Nanobody design against 7,8-dihydroneopterin aldolase

Target, 7,8-dihydroneopterin aldolase from the FCB group: MTDRLRLMNLVFHAYHGLLPEEERLGQRFEVDVELLLDLAAAGRADEPQLTVDYTDALALVEQIVTQRRFGLVEALAEALAEGIRQRFSTLEGVIIRVRKPNPPVATTFDGLEVEIERRWAPS

Starting nanobody, numbered sequentially along the chain: EVQLVESGGGLVQTGGSLRLSCTASGSTFKSNLIGWYRQVPGTQYELVAGIYNDGFISYEDSVKGRFTISRDNAKNTLYLQMNSLKPEDTGMYYCAGWFLSVPSESWGQGTQVTVSS

Co-folded model of the target and the binder:
């Protein structure tokens, strides 16, 4: 039962994907990040050093999504999880969702989403 | 098949303004994405400003607040109003998009924007 800080529906134009149109024109990507950590100490003490700075997390996500390029959304999600792990060593875990709401395919649907969860052993 | 024709480029001094136009012909103006792209080093193209099929608008960070994308569906025309131009805005600007047609990807010929110091 872990508390969560959610960054909900970060929106980017980016060039991830294996299709030529994805590489050349790019598309909209949507990202959710859930930081898994104990929020009680920070909340009770009103102490910023007892939580994570979500503005640093926002900047990191933007950097990875917009300055790197991946063929697979699974690889983008892994890079996001790994970047968060390295930047915020006190987290218990992270949940990453990456969406392509309008991929360049003929099928009519609401897009695709990859969700991964990564948890780290407490030490 | 959608054909795109750009106009409105030219030479302008730093701080000046330009308005680019892109007129679509052939098929309708319906697209998953239509926008303005410029070439960056390494032969890549990056979206400067775009309109998605749901009306959401995306801008490159360096142009936010200075450029405005709009469209006139009656005229099948996409516009880019470029204000407060800087020398780093210099480049070839292309109208391009993903259309609900075959082929789905269409590019204009480009229009040159040159911003002098």
């Amino acid at each position: 039962m872990t508390d969560r800080l959610r960054l909900m529906n970060l929106v980017f134009h980016a060039y991830h994907g294996l299709l030529p149109e994805e590489e050349r024109l790019g598309q909209r990507f949507e990202v959710d990040v859930e930081l898994l950590l104990d929020l009680a100490a920070a909340g009770r003490a009103d102490e910023p050093q007892l939580t994570v700075d979500y503005t640093d997390a926002l900047a990191l996500v933007e950097q990875i999504v917009t300055q790197r390029r991946f063929g697979l959304v699974e690889a983008l999600a892994e890079a996001l999880a790994e970047g968060i792990r390295q930047r915020f060593s006190t987290l218990e875990g992270v949940i990453i969702r990456v969406r392509k709401p309008n991929p360049p395919v003929a099928t009519t649907f609401d897009g695709l989403e990859v969700e991964i969860e990564r948890r780290w052993a407490p030490s | 098949e959608v054909q795109l024709v750009e106009s409105g480029g030219g030479l302008v001094q730093t701080g000046g303004s330009l308005r680019l136009s892109c007129t679509a012909s052939g098929s309708t103006f319906k697209s998953n994405l239509i926008g303005w792209y410029r070439q960056v080093p390494g032969t890549q193209y990056e979206l400067v400003a775009g309109i998605y099929n749901d009306g959401f608008i995306s801008y490159e960070d360096s142009v936010k607040g200075r450029f405005t994308i709009s469209r006139d569906n009656a005229k099948n025309t996409l516009y880019l109003q470029m204000n407060s131009l800087k020398p780093e805005d210099t480049g070839m600007y292309y109208c391009a998009g993903w259309f609900l047609s075959v082929p789905s990807e269409s590019w204009g010929q480009g229009t040159q924007v040159t911003v002098s110091s």

All structures and binding outcomes here were predicted by computer rather than measured.

1. The first step was F56→E in CDR2, where the phenylalanine had rested against target V11 and R28. Binding was predicted to improve, and the variant became the parent sequence. The glutamate formed a salt bridge with target R28, suggesting that a complementary charge suited this arginine better than a ring did. Binder L33 also gained contact with target L25.

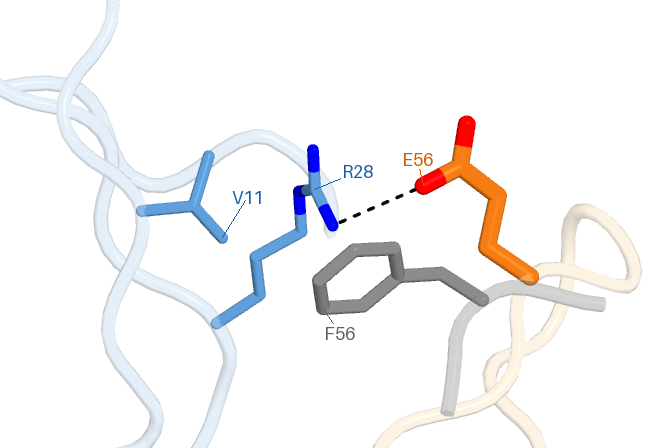
F56→E beside target V11 and R28, with the old side chain gray, the new one orange and target residues blue. Here and below, any dashes link polar atoms that lie close in one sampled model; some don't hold up in repeat predictions, and the text doesn't count them.

2. W98→F replaced a CDR3 tryptophan that touched target E21, L25 and P104. The computed effect on binding was favorable, and the substitution was kept. Phenylalanine held target E21 and P104 and traded L25 for V105, while binder N32 and P103 gained contacts along the target's N102–A106 loop. The smaller ring may have let that loop settle closer.

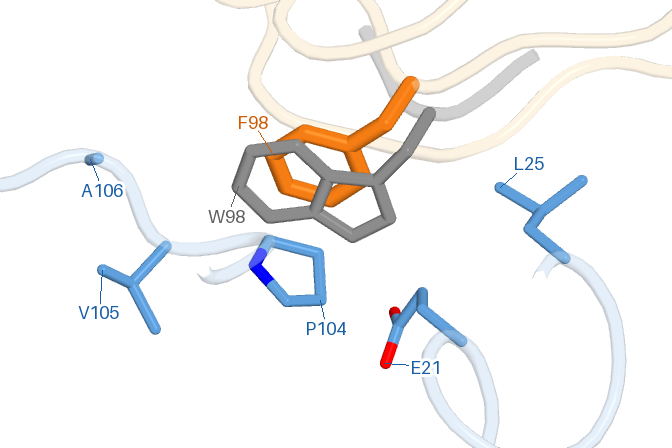
W98→F among target E21, L25, P104, V105 and A106.

3. N32→S shortened a CDR1 residue that hydrogen-bonded to the backbone of target N102 and P103. The modeled complex suggested tighter binding, and serine was carried forward. It only grazed the loop, but binder Y52 and D54 now engaged target N102, and binder E56 lay against target R28. A small residue here probably made room for its neighbors.

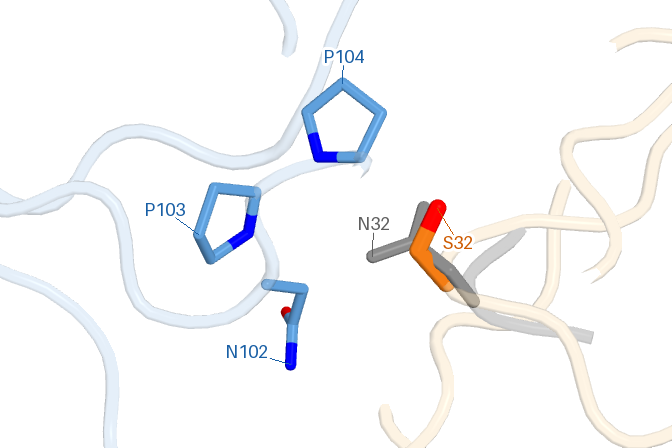
N32→S next to target N102, P103 and P104.

4. L33→I altered a CDR1 leucine in contact with target L25. Predicted engagement was about the same, and the parent sequence stood. Isoleucine met the same target leucine, so either branched hydrocarbon appeared adequate.

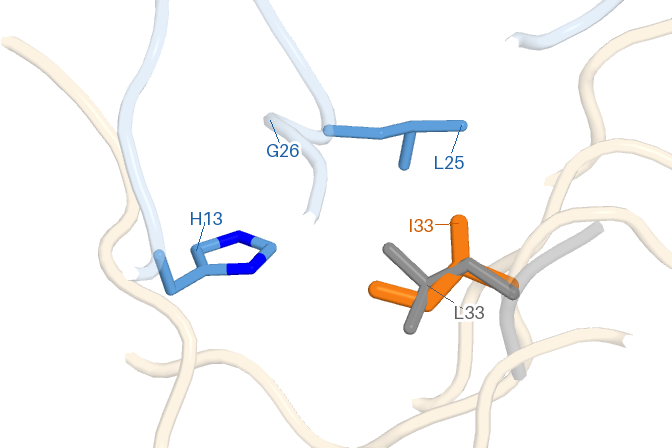
L33→I near target H13, L25 and G26.

5. E56→Y put an aromatic ring in place of the CDR2 glutamate paired with target R28. The variant was expected to bind less avidly than the parent sequence and was dropped. Tyrosine touched target V11 and R28, as the original phenylalanine had, which apparently did not repay the lost salt bridge.

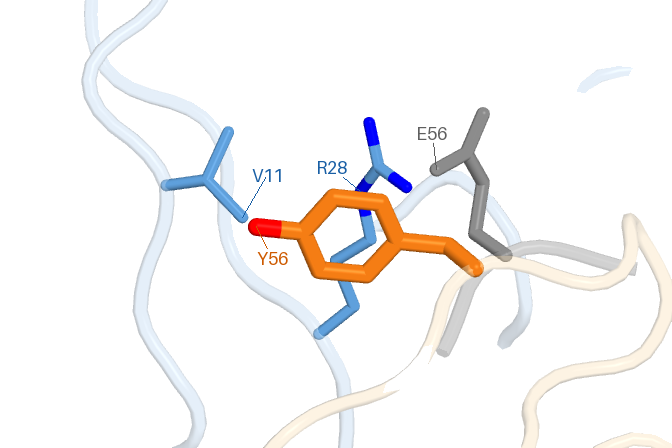
E56→Y beside target V11 and R28.

6. This step combined S32→N in CDR1 with L100→Y and E105→D in CDR3. Binder S32 and L100 had skimmed the target's N102–A106 loop, while binder E105 lay against target E21, R24 and L25 and formed a salt bridge with the arginine. Binding was predicted to suffer, and none was kept. The aspartate retained the bridge but fitted less closely against target R24, the asparagine bonded to target N102, and the tyrosine made little contact. Binder Y52 and D54 lost their hold on target N102. The cost could not be assigned to any one substitution.

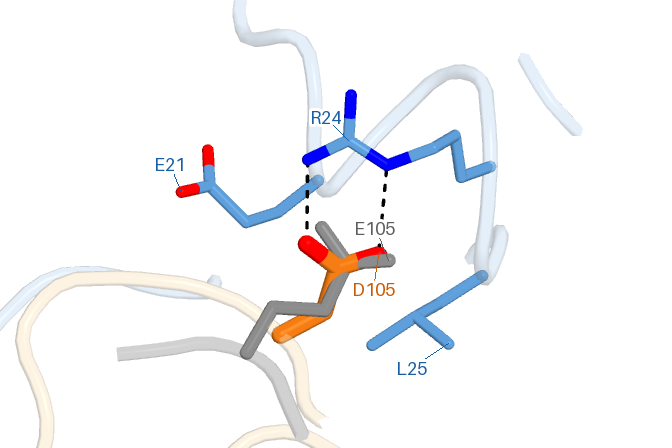
E105→D with target E21, R24 and L25.

7. E105→G removed the CDR3 side chain that lay along the target helix and paired with its R24. The computed effect was strongly unfavorable, so glutamate stayed. Glycine scarcely reached target E21, and binder D54 and E56 lost their contacts with target N102 and R28. The glutamate seemed to steady the interface well beyond its own site.

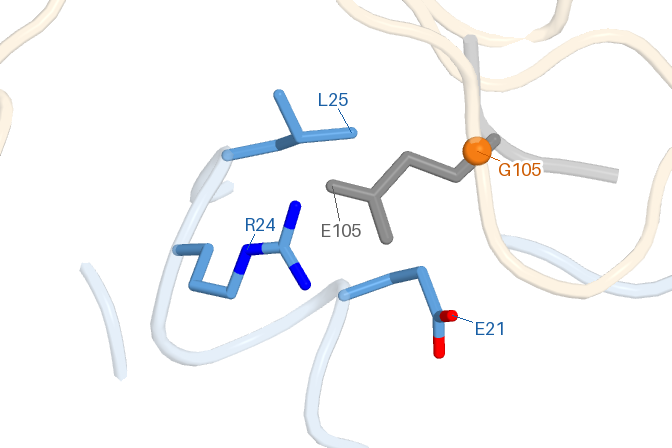
E105→G facing target E21, R24 and L25.

8. E56→Q took the charge off the CDR2 partner of target R28. The model suggested essentially unchanged binding, and the parent sequence was retained. Glutamine lay against the arginine and hydrogen-bonded to it. A flexible polar partner thus appeared sufficient, with or without a charge.

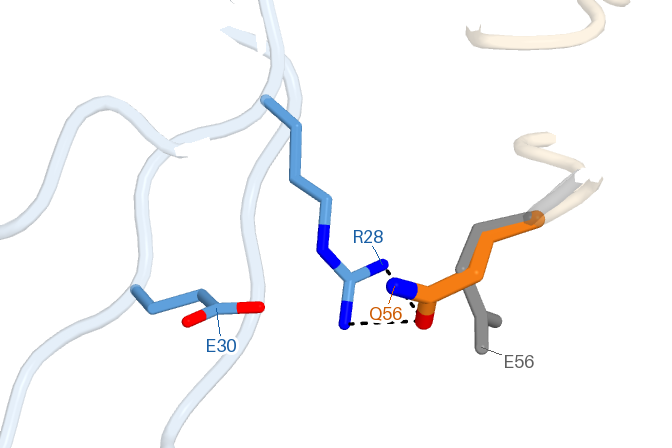
E56→Q near target R28 and E30.

9. E105→D, now alone, shortened the CDR3 acid that contacted target E21, R24 and L25. Predicted engagement was impaired, and the substitution was discarded. The bridge to target R24 survived without the close packing, and binder D54 and E56 lost their bonds to target N102 and R28. Reach probably mattered here in addition to charge, which could also account for step 6.

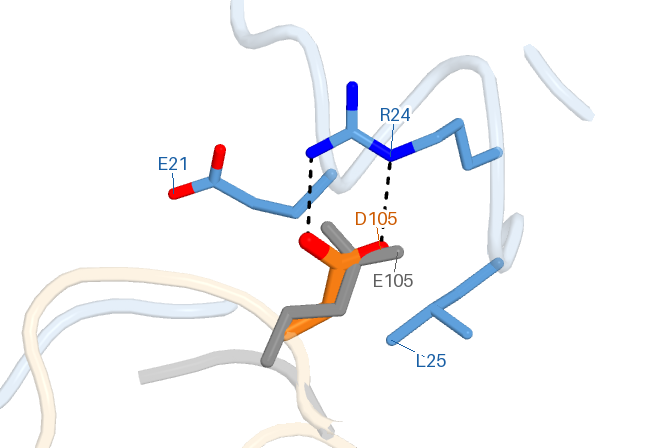
E105→D alongside target E21, R24 and L25.

10. Y52→G removed a CDR2 tyrosine that hydrogen-bonded to target H13 and nestled among H13, Q27, R28 and N102. The variant was expected to bind far less avidly and was rejected. The model could not place it reliably, leaving no contacts to interpret, although the ring's broad footprint suggested that an anchor had been lost.

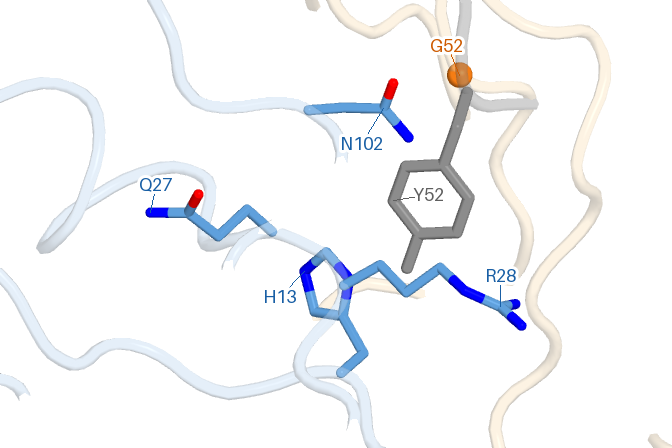
Y52→G with target H13, Q27, R28 and N102.

11. L33→Y, D54→L and F98→V changed one residue in each CDR. The leucine had touched target L25, the aspartate had hydrogen-bonded to target N102, and the phenylalanine had met target E21 and P104. Binding was predicted to be badly compromised, and the set was dropped. The new tyrosine and leucine made only glancing contact, and valine no longer reached target P104. The bridge from binder E56 to target R28 also disappeared. Lost packing and lost polar bonds plausibly both contributed, in unknown shares.

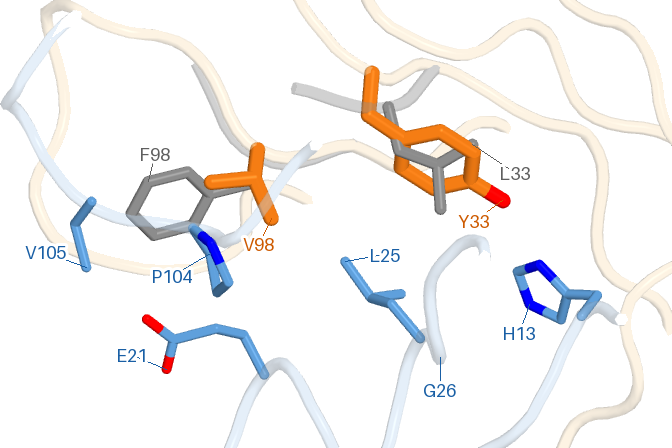
F98→V and L33→Y among target H13, E21, L25 and P104.

12. K30→Y and L33→I in CDR1 came with P103→E in CDR3. The lysine had no steady partner, the leucine touched target L25, and the proline touched target A106. The computed effect was favorable, and all three entered the parent sequence. Tyrosine brushed target A106 and T108, while the other two positions kept their partners. Binder S32 now rested on target P104, and binder L100 on target P104 and V105. A closer fit to that loop may explain the gain. L33→I alone had been neutral, and neither of the others was isolated.

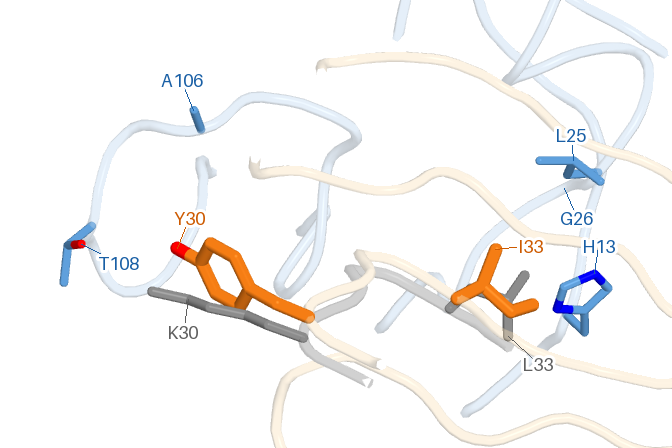
L33→I and K30→Y with target H13, L25, G26, A106 and T108.

13. Y52→N placed a small amide where the CDR2 ring had spanned target H13, Q27, R28 and N102. The modeled complex suggested much looser binding, and tyrosine stayed. The binder shifted, with asparagine touching target L25 and bonding to the backbone of G26, while binder framework Y37 left target L25 for R24. A hydrogen-bonding group without the ring apparently could not hold the original orientation.

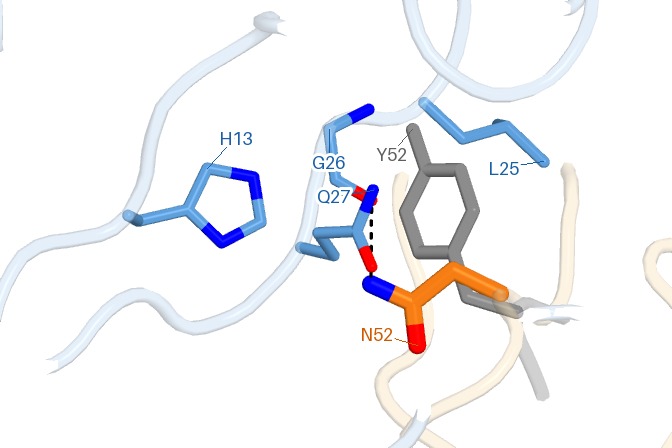
Y52→N near target H13, L25, G26 and Q27, with the old binder laid onto the new pose.

14. Y52→V in CDR2 was combined with E103→Q and E105→L in CDR3. The old residues had, respectively, bonded to target H13, touched target A106 and paired with target R24. Predicted engagement was severely impaired, and none was adopted. No dependable pose emerged. Positions 52 and 105 had each been sensitive alone, making them likely contributors, but their effects could not be separated.

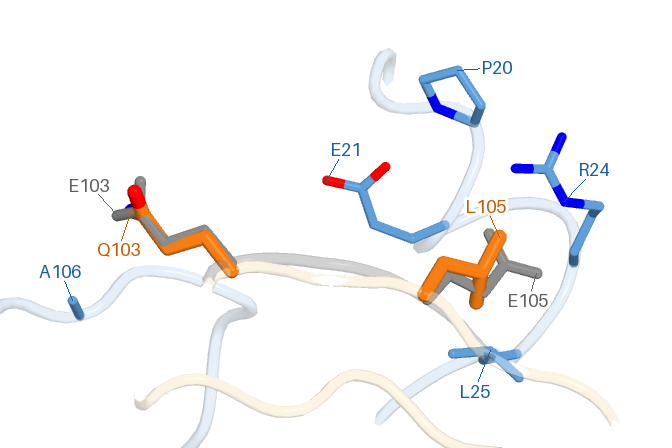
E105→L and E103→Q near target E21, R24, L25 and A106, with the variant laid onto the parent's pose.

15. Y52→T offered a short, branched alcohol in place of the CDR2 ring that contacted target H13, Q27, R28 and N102. The variant was expected to bind less avidly and was not kept. Threonine retained only target N102, while binder I33 gained contact with target H13. That partial compensation may be why it cost less than glycine or asparagine.

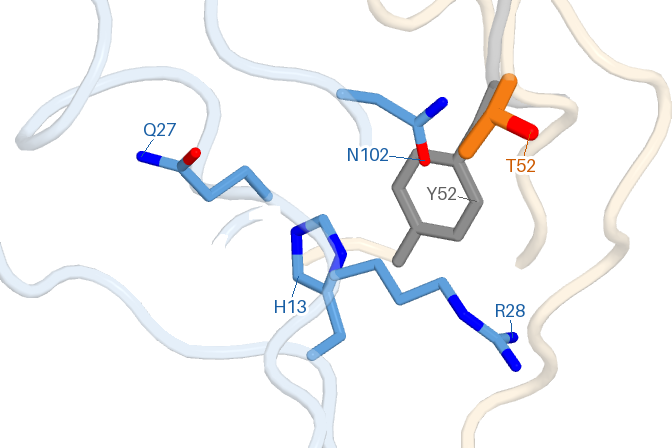
Y52→T among target H13, Q27, R28 and N102.

16. D54→S exchanged the CDR2 aspartate that hydrogen-bonded to target N102. Binding was predicted to be largely untouched, and the parent sequence stood. Serine kept a bond to the same asparagine, suggesting that the charge was dispensable. Binder E56 also came near the like-charged target E30, with no evident net penalty.

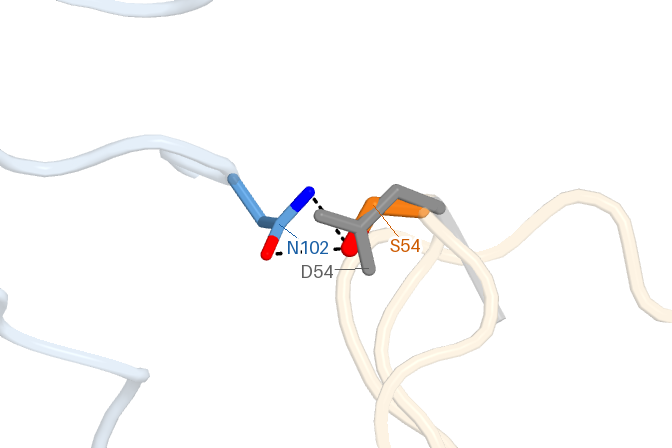
D54→S beside target N102.

17. D54→W put a bulky ring at the same CDR2 contact with target N102. The computed effect was strongly unfavorable, and aspartate was retained. The model found no trustworthy placement, so contacts could not explain the result. Tryptophan may have been too large for a site that accepted aspartate and serine.

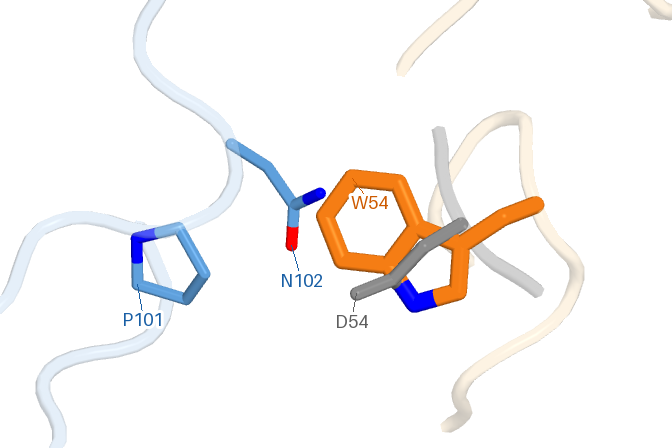
D54→W near target P101 and N102, with the variant laid onto the parent's pose.

The best design carried K30→Y, N32→S, L33→I, F56→E, W98→F and P103→E. Its interface was modeled with confidence, and it was predicted to bind far better than the starting nanobody.

Final sequence: EVQLVESGGGLVQTGGSLRLSCTASGSTFYSSIIGWYRQVPGTQYELVAGIYNDGEISYEDSVKGRFTISRDNAKNTLYLQMNSLKPEDTGMYYCAGFFLSVESESWGQGTQVTVSS

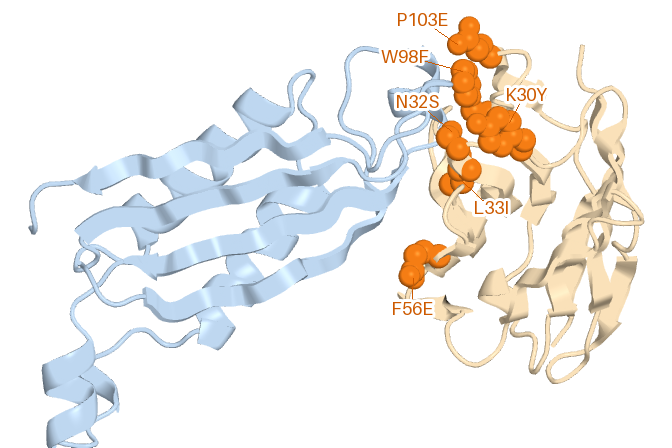
The final complex, with the target pale blue, the binder pale orange and side chains that differ from the start as orange spheres.

The predictions favored a binder built around Y52 and E105. The tyrosine bonded to target H13 and spanned Q27, R28 and N102, while the glutamate was long enough both to pair with target R24 and to lie against it. In support, binder position 56 suited glutamate or glutamine opposite target R28, and position 54 suited a small hydrogen-bonding residue opposite target N102.

For packing, the predictions favored a small serine at binder position 32 and phenylalanine over tryptophan at 98, both beside target P104, with leucine or isoleucine at 33 against target L25. Binder Y30 and E103 were supported only as part of a group. The binder's framework also contributed contacts, Y37 and W107 with target L25 and L47 with target H13 and Y15, but these positions were never varied. The models argued against shrinking binder residues 52 or 105, returning an aromatic ring to 56, or placing a bulky residue at 54.